A leucine exposed among the glutamates of a helical stretch was the most distinctive residue of this site, on a DUF1653 domain-containing protein from Selenomonas. The binder was a nanobody. Every structure and change in binding described here came from computational prediction, with nothing measured at the bench.

Target: MSEAEELKVEVNVSSDNLNSTLLAIRTVHPYEEPVINVIPLCAPREEALMEEMKENQEQRRLLGAKYRRAIPQSGEVWYHFKNNDYKIVACPVIHTESQEIYCVYQALYGSYGIYCRPLDMFMSEVDHEKYPQAGQKYRFEKK

Starting nanobody: DVQLVESGGGLVQPGGSLRLSCAASESLYNFRIMAWYRQGPGEQRELVAVIIVGGFTDYADSVKGRFTISRDNAKNMVYLLMSNLRPEDTAVYYCNRYGRKPWGQGTQVTVSS

A model of the two together, with the target as the first chain:
């Protein structure tokens, strides 16, 4: 008989155990090239992901309320009062040691450098005593 | 699931102070928002104070200037320092990860002359 009956075996494996599970399957499989389908399951993590998304949204809302305007979001372009544009890479970003909140952004000029700044400073108003000619209220404004 | 256990409630005279404690069963470092809620007799649970990773805090208008929320990540503790207490502050107080189930038992605070 040149054909063989095959069994479909399905198991749930955490992502941390995926590689070791695949190795174990290949080690004991009777054929040299087994058919293995890896299907990511979303159901056990879907509720947790929805809760994390809600918590992220609320964190952003609370921070926005503190600064009386929305905080930067990844992908947005913001305009500095000295006439330079920056693309937001990530915000809020937590410094693990100080637990201070940062905004990470990329200059859209020069070498296109990536910088970070404490969110308090990023969201701050222009010092009009130092820069009386500045027309904009905030040091950075969303374009 | 994280277990949050409230303590420190009691009977206090108007104008008095209490410090509520919230012990977490695992590291608070991963919790972006921790909060205190309260529920008075026959009332719905209301948000009292919130603390965000990074140290930002906010308060219900009725308690601003009198209550202070804080967290100690090394001890896995969240605190609510309540000062100048009023009879309307009487409630069961709950520590929670910003509305996530399950809720703890809470700790009763009674402000009465």

Numbering is sequential along each chain, not by an antibody scheme. That leucine, the target's Leu62, followed an acidic run including Glu51, Glu55 and Glu58, while Ile94, Gln99 and Ile101 lay on nearby strands. Each variant was built on and compared with the reference, the best design so far. Replaced residues always belong to the binder, and their contact partners to the target.

The first variant made R32L and I33P in CDR1. Both original residues hydrogen-bonded to Glu55 through their backbones and lay against Gln59, with Ile33 also reaching Glu58 and Leu62. The pair was predicted to strongly disfavor complex formation, and no reliable pose emerged. Proline lacks an amide hydrogen and constrains the backbone, which may have disrupted the loop.

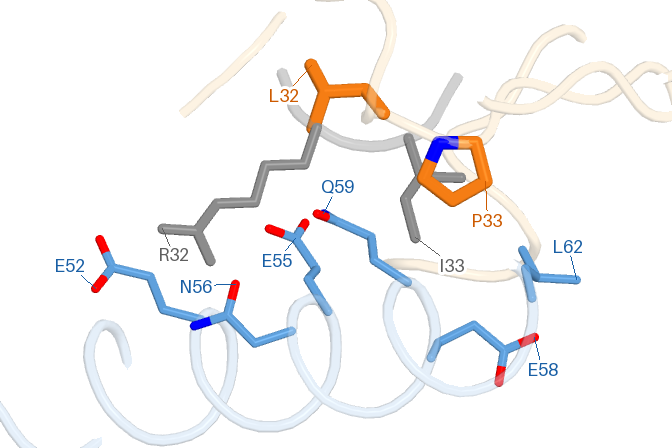
R32L and I33P near the target's Glu55, Gln59 and Leu62, with old side chains gray, new ones orange and target residues blue. The close-ups each come from a single predicted structure, whose polar contacts are dashed; the text counts only contacts that most of the models share.

I52T in CDR2 came with R97L in CDR3. Ile52 had rested on Gln59, Leu62 and Leu63, and Arg97 had formed salt bridges with Glu52 and Glu55. In the model, this seemed to hurt binding badly. No convincing complex formed, perhaps because hydrophobic cover and a complementary charge disappeared together.

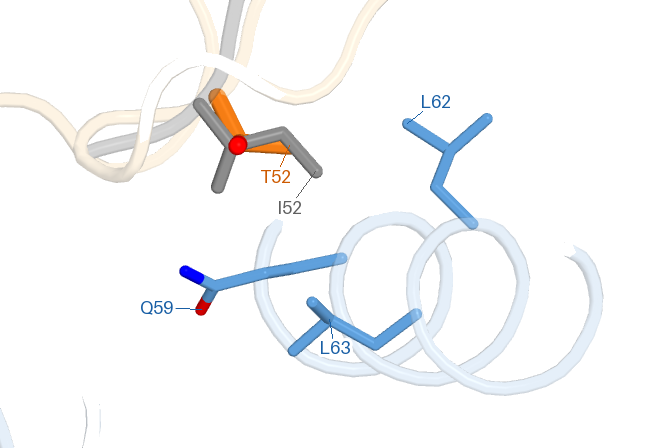
I52T beside the target's Gln59, Leu62 and Leu63.

Y29I and R32Q altered CDR1, where Tyr29 touched Thr96 and Arg32 lay along Glu55 and Gln59. Against the reference, predicted binding was about equal, and neither was kept. Ile29 reached Ile94 as well as Thr96, while Gln32 preserved the backbone bond and added a hydrogen bond to Asn56. Arg32's charge therefore looked dispensable.

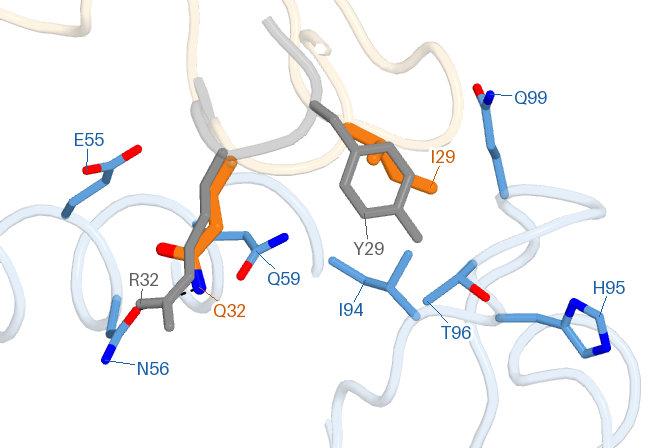
Y29I and R32Q with the target's Glu55, Asn56, Ile94 and Thr96.

Y29R, I52K and R97I replaced the residues facing Thr96, the two leucines and the Glu52/Glu55 pair, respectively. They were computed to weigh heavily against complex formation, leaving no trustworthy pose. Plausibly the chemistry was backwards, with a charge facing leucines and a hydrocarbon facing carboxylates.

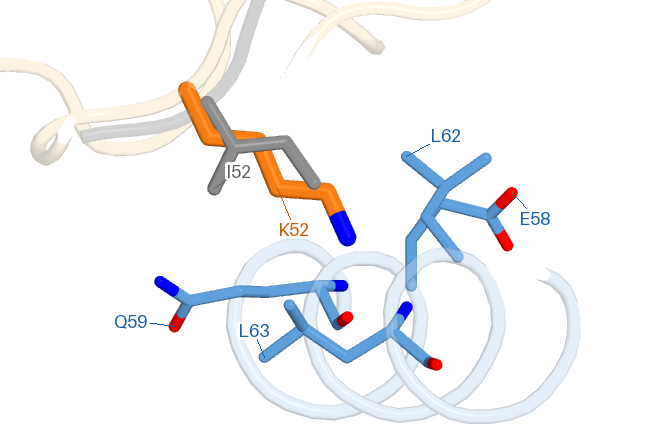
I52K laid onto the earlier design's pose, near the target's Leu62 and Leu63.

F31L changed a CDR1 residue that only grazed Glu55, and G54R a CDR2 glycine bonded backbone to backbone with Gln99. They seemed to matter little for predicted binding and were dropped. Leu31 made no lasting contact, while Arg54 bonded to the Ser98 backbone. The binder's Val53 gained Gln99 and Ile101, but its Arg97 lost Glu52, among other losses, so the effects may have cancelled.

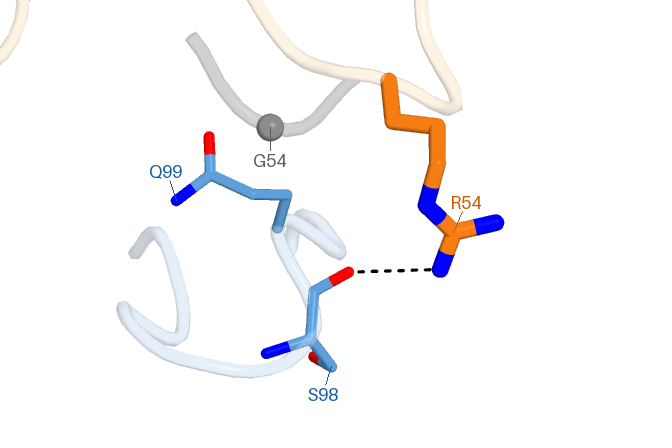
G54R by the target's Ser98 and Gln99, with the old binder laid onto the new pose.

R32F, D58E and Y98F spanned all three loops. Arg32 had lain along Glu55 and Gln59, Asp58 in CDR2 had no steady partner, and Tyr98 had hydrogen-bonded to the target's Glu58 and touched Leu62. This variant was predicted to bind far better and became the reference. The pose shifted, and Phe32 settled against Gln59, Leu63, Ile94 and Ile101. The binder's Glu58 paired with Arg61 and touched Leu62, despite approaching the target's like-charged Glu58, against which Phe98 rested. Filling a hydrophobic patch between helix and strands probably outweighed the lost hydrogen bonds, though no replacement was isolated.

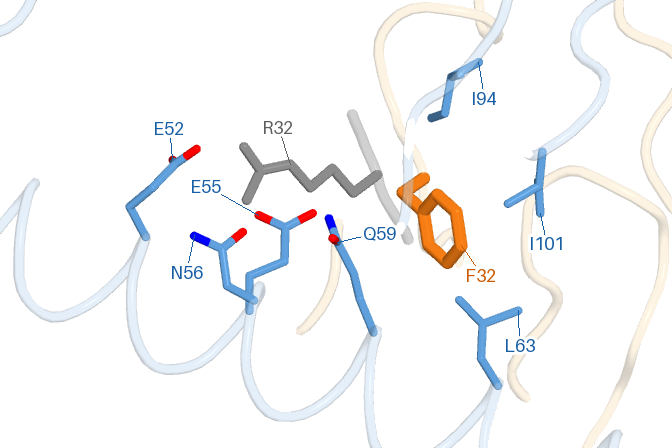
R32F among the target's Gln59, Leu63, Ile94 and Ile101.

F56P removed a CDR2 ring lying across Leu62, Ala65 and Lys66, while R97K changed the partner of Glu55. The prediction was that they strongly disfavored the complex, which could not be placed reliably. Since lysine kept the charge, the lost ring or a distorted loop was the likelier cause.

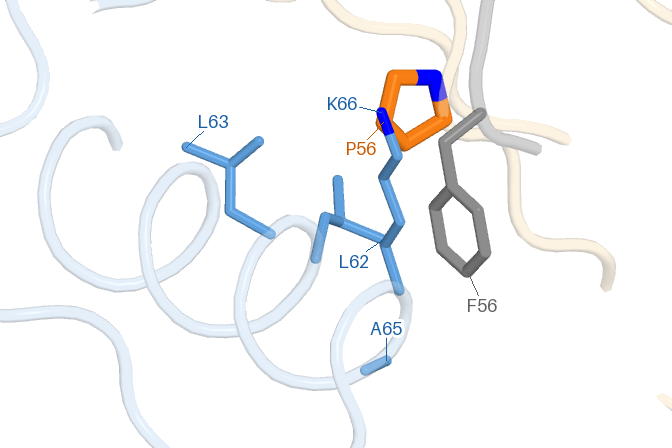
F56P near the target's Leu62, Ala65 and Lys66.

F56L replaced that same ring, alongside F98W at the contact with the target's Glu58 and R100S at a CDR3 arginine touching Glu51 and paired with Glu55. Modelled binding seemed to suffer greatly, with no dependable pose. A smaller hydrophobe, a bulkier ring or the missing charge could each have contributed.

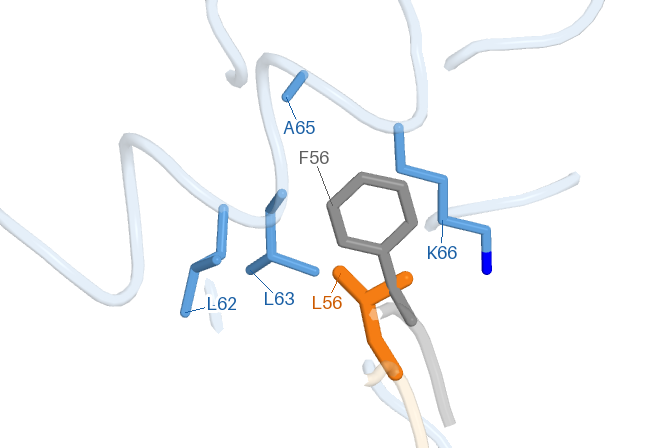
F56L near the target's Leu62, Ala65 and Lys66.

Y29I, F32N and R97P came next. Tyr29 now touched Gln99, Phe32 filled the hydrophobic patch, and Arg97 held Glu55. The variant was expected to bind worse than the reference. Ile29 spread over Ile94, Thr96 and Gln99, but Asn32 left the patch to hydrogen-bond with Asn56 and Gln59, and Pro97 merely brushed Glu55. The new contacts apparently could not repay the lost ring and salt bridge.

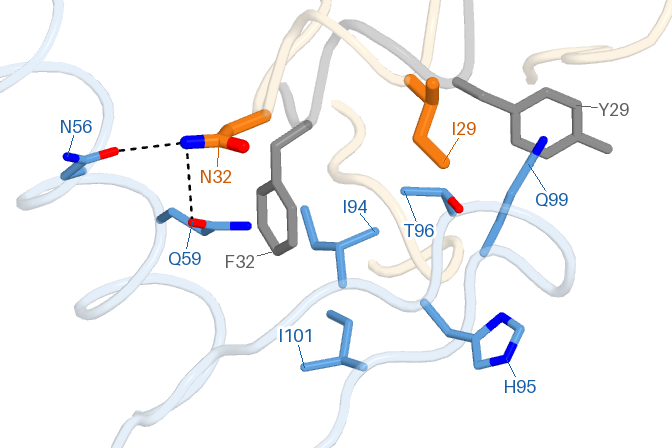
Y29I and F32N with the target's Asn56, Gln59, Ile94 and Thr96.

V53L lengthened a CDR2 residue resting on Gln99, and G99L added a side chain where CDR3 had no steady contact. Together they were predicted to favor complex formation, and both were carried into a new reference. Leu53 only skimmed Gln99 and Ile101, and Leu99 skimmed Glu51, although the binder's Phe98 gained Lys54. These contacts hardly explained the gain; replacing glycine may have steadied CDR3.

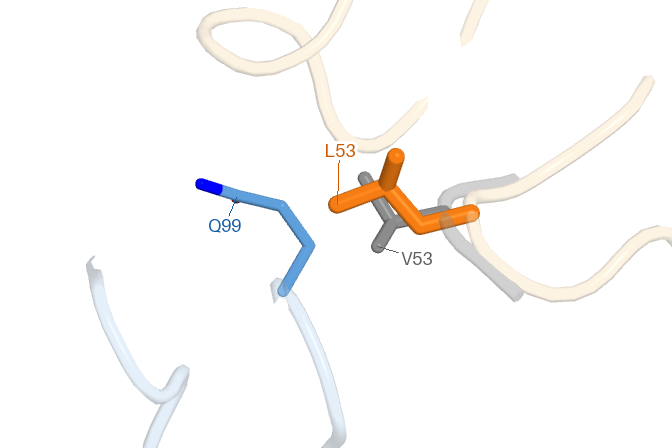
V53L beside the target's Gln99.

I33L, F56Y and L99R followed. Ile33 had touched the target's Glu58, Gln59 and Leu62, Phe56 had covered Leu62, Ala65 and Lys66, and Leu99 had skimmed Glu51. They seemed to hurt computed binding. Each new residue kept the same partners, and the binder's Arg100 even gained a salt bridge to Glu52, so the contacts offered no explanation.

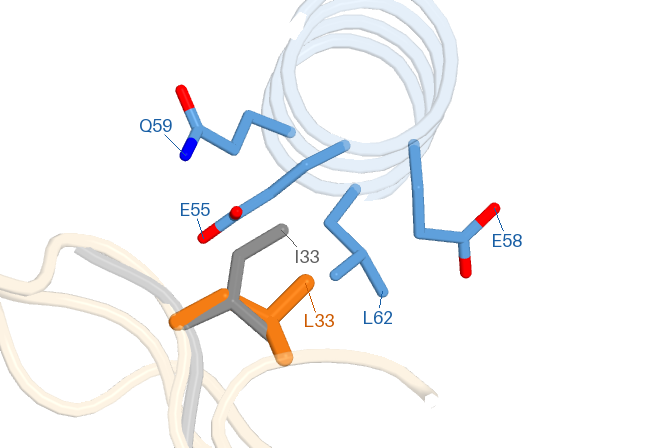
I33L with the target's Glu58, Gln59 and Leu62.

F98K and R100Q changed CDR3, where Phe98 lay over the target's Lys54, Glu55 and Glu58, and Arg100 engaged Glu51 and Glu55. Predicted binding was weaker than the reference's. Lys98 found no stable partner, and Gln100 only grazed Glu51. Positive charge apparently needed the right placement, even on this acidic helix.

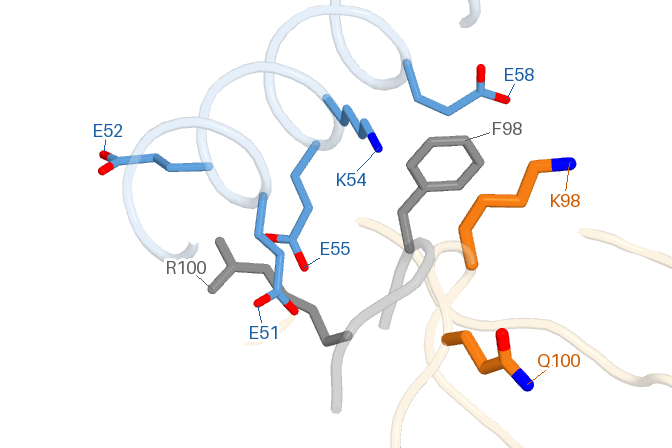
F98K and R100Q facing the target's Glu51, Lys54, Glu55 and Glu58.

Y29H and F98L replaced the rings on Gln99 and on the Lys54 to Glu58 stretch, respectively. The model suggested that they disfavored complex formation. His29 added a hydrogen bond to Gln99, while Leu98 kept the glutamates but lost Lys54. A flat ring may cover the aliphatic stems of those side chains better.

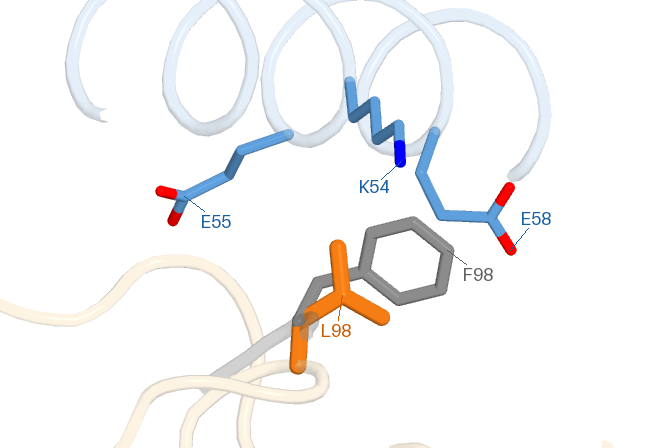
F98L against the target's Lys54, Glu55 and Glu58.

Y29F removed the hydroxyl from the ring on Gln99, and F32N again replaced the occupant of the hydrophobic patch. This seemed very damaging to predicted binding. Phe29 kept its contact, but Asn32 held only Gln59, and the binder's Phe98 slipped off Lys54 and Glu55. Vacating the patch was the likelier cause.

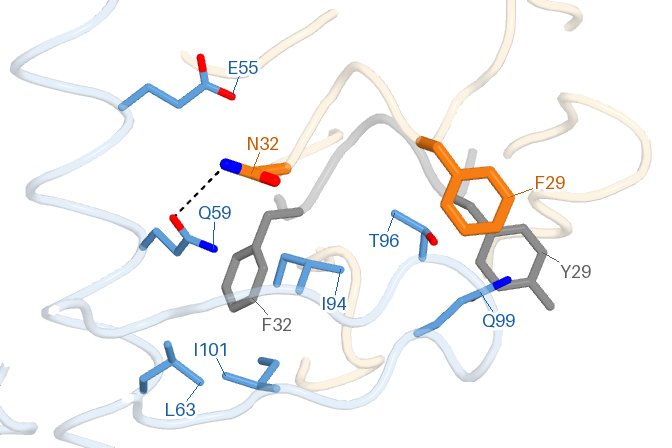
Y29F and F32N near the target's Gln59, Leu63, Ile94, Gln99 and Ile101.

R97T, L99V and R100F replaced both arginines paired with Glu55 and the leucine skimming Glu51. The variant was computed to bind far worse than the reference. Val99 leaned on Glu51 and Glu55, but Thr97 and Phe100 made no lasting contact, suggesting that nonpolar contact could not substitute for salt bridges here.

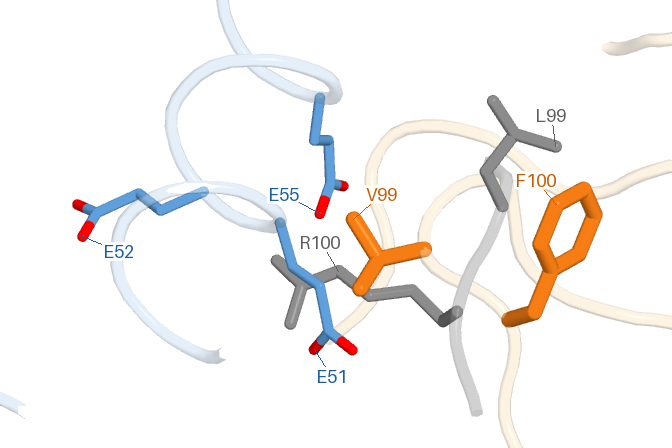
L99V and R100F near the target's Glu51, Glu52 and Glu55.

F32R and E58D restored starting residues at the hydrophobic patch and opposite Arg61 and Leu62. They were predicted to strongly disfavor the complex. Asp58 kept both partners, whereas Arg32 turned to Glu52, Glu55 and Asn56; the binder's Ile33 lost Leu62, and its Arg97 lost Glu55. This pointed to Phe32 as the more important residue, without proving it.

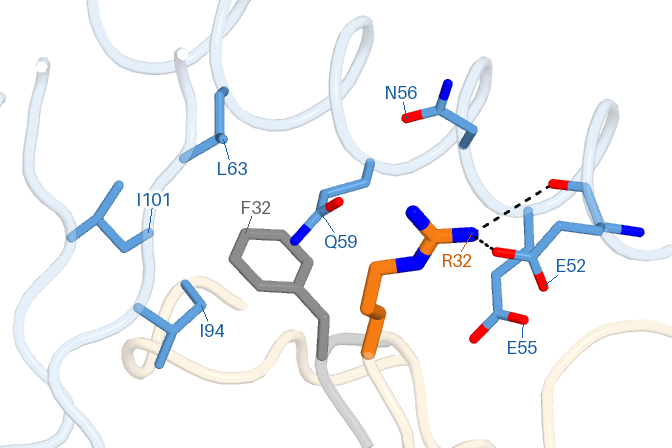
F32R among the target's Glu52, Glu55, Leu63, Ile94 and Ile101.

I52F and F98W enlarged the residues on Leu62 and Leu63 and on the Lys54 to Glu58 stretch. Binding seemed to suffer severely in the model, which found no credible pose. Either larger side chain may have crowded the helix.

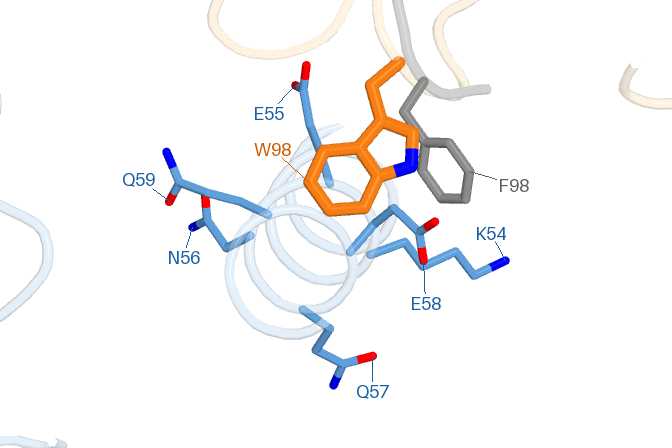
F98W laid onto the earlier design's pose, near the target's Lys54, Glu55 and Glu58.

The best design overall carried R32F, V53L, D58E, Y98F and G99L. It was predicted to bind far better than the starting nanobody, although confidence in its interface was only moderate.

Final nanobody: DVQLVESGGGLVQPGGSLRLSCAASESLYNFFIMAWYRQGPGEQRELVAVIILGGFTEYADSVKGRFTISRDNAKNMVYLLMSNLRPEDTAVYYCNRFLRKPWGQGTQVTVSS

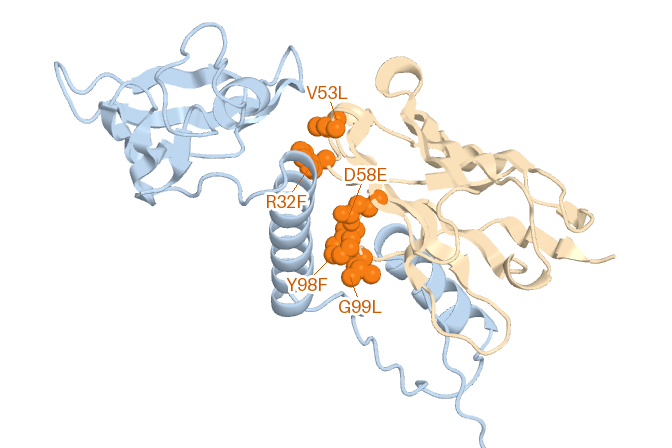
The final complex, with the target pale blue, the binder pale orange and side chains differing from the start as orange spheres.

Replacements always came in groups, so each preference remained an inference. The predictions favored a hydrophobic core: phenylalanine at binder position 32 against the target's Leu63, Ile94 and Ile101, with isoleucines at 33 and 52 and phenylalanine at 56 surrounding Leu62. Along the charged helix, they favored phenylalanine at 98, arginines at 97 and 100 facing Glu55, and an acid at 58 facing Arg61. Leucines at 53 and 99 helped as a pair while making little contact. The changes to avoid were polar or charged residues in place of Phe32 or Ile52, prolines at contact positions, larger rings at 52 or 98, and loss of the two CDR3 arginines.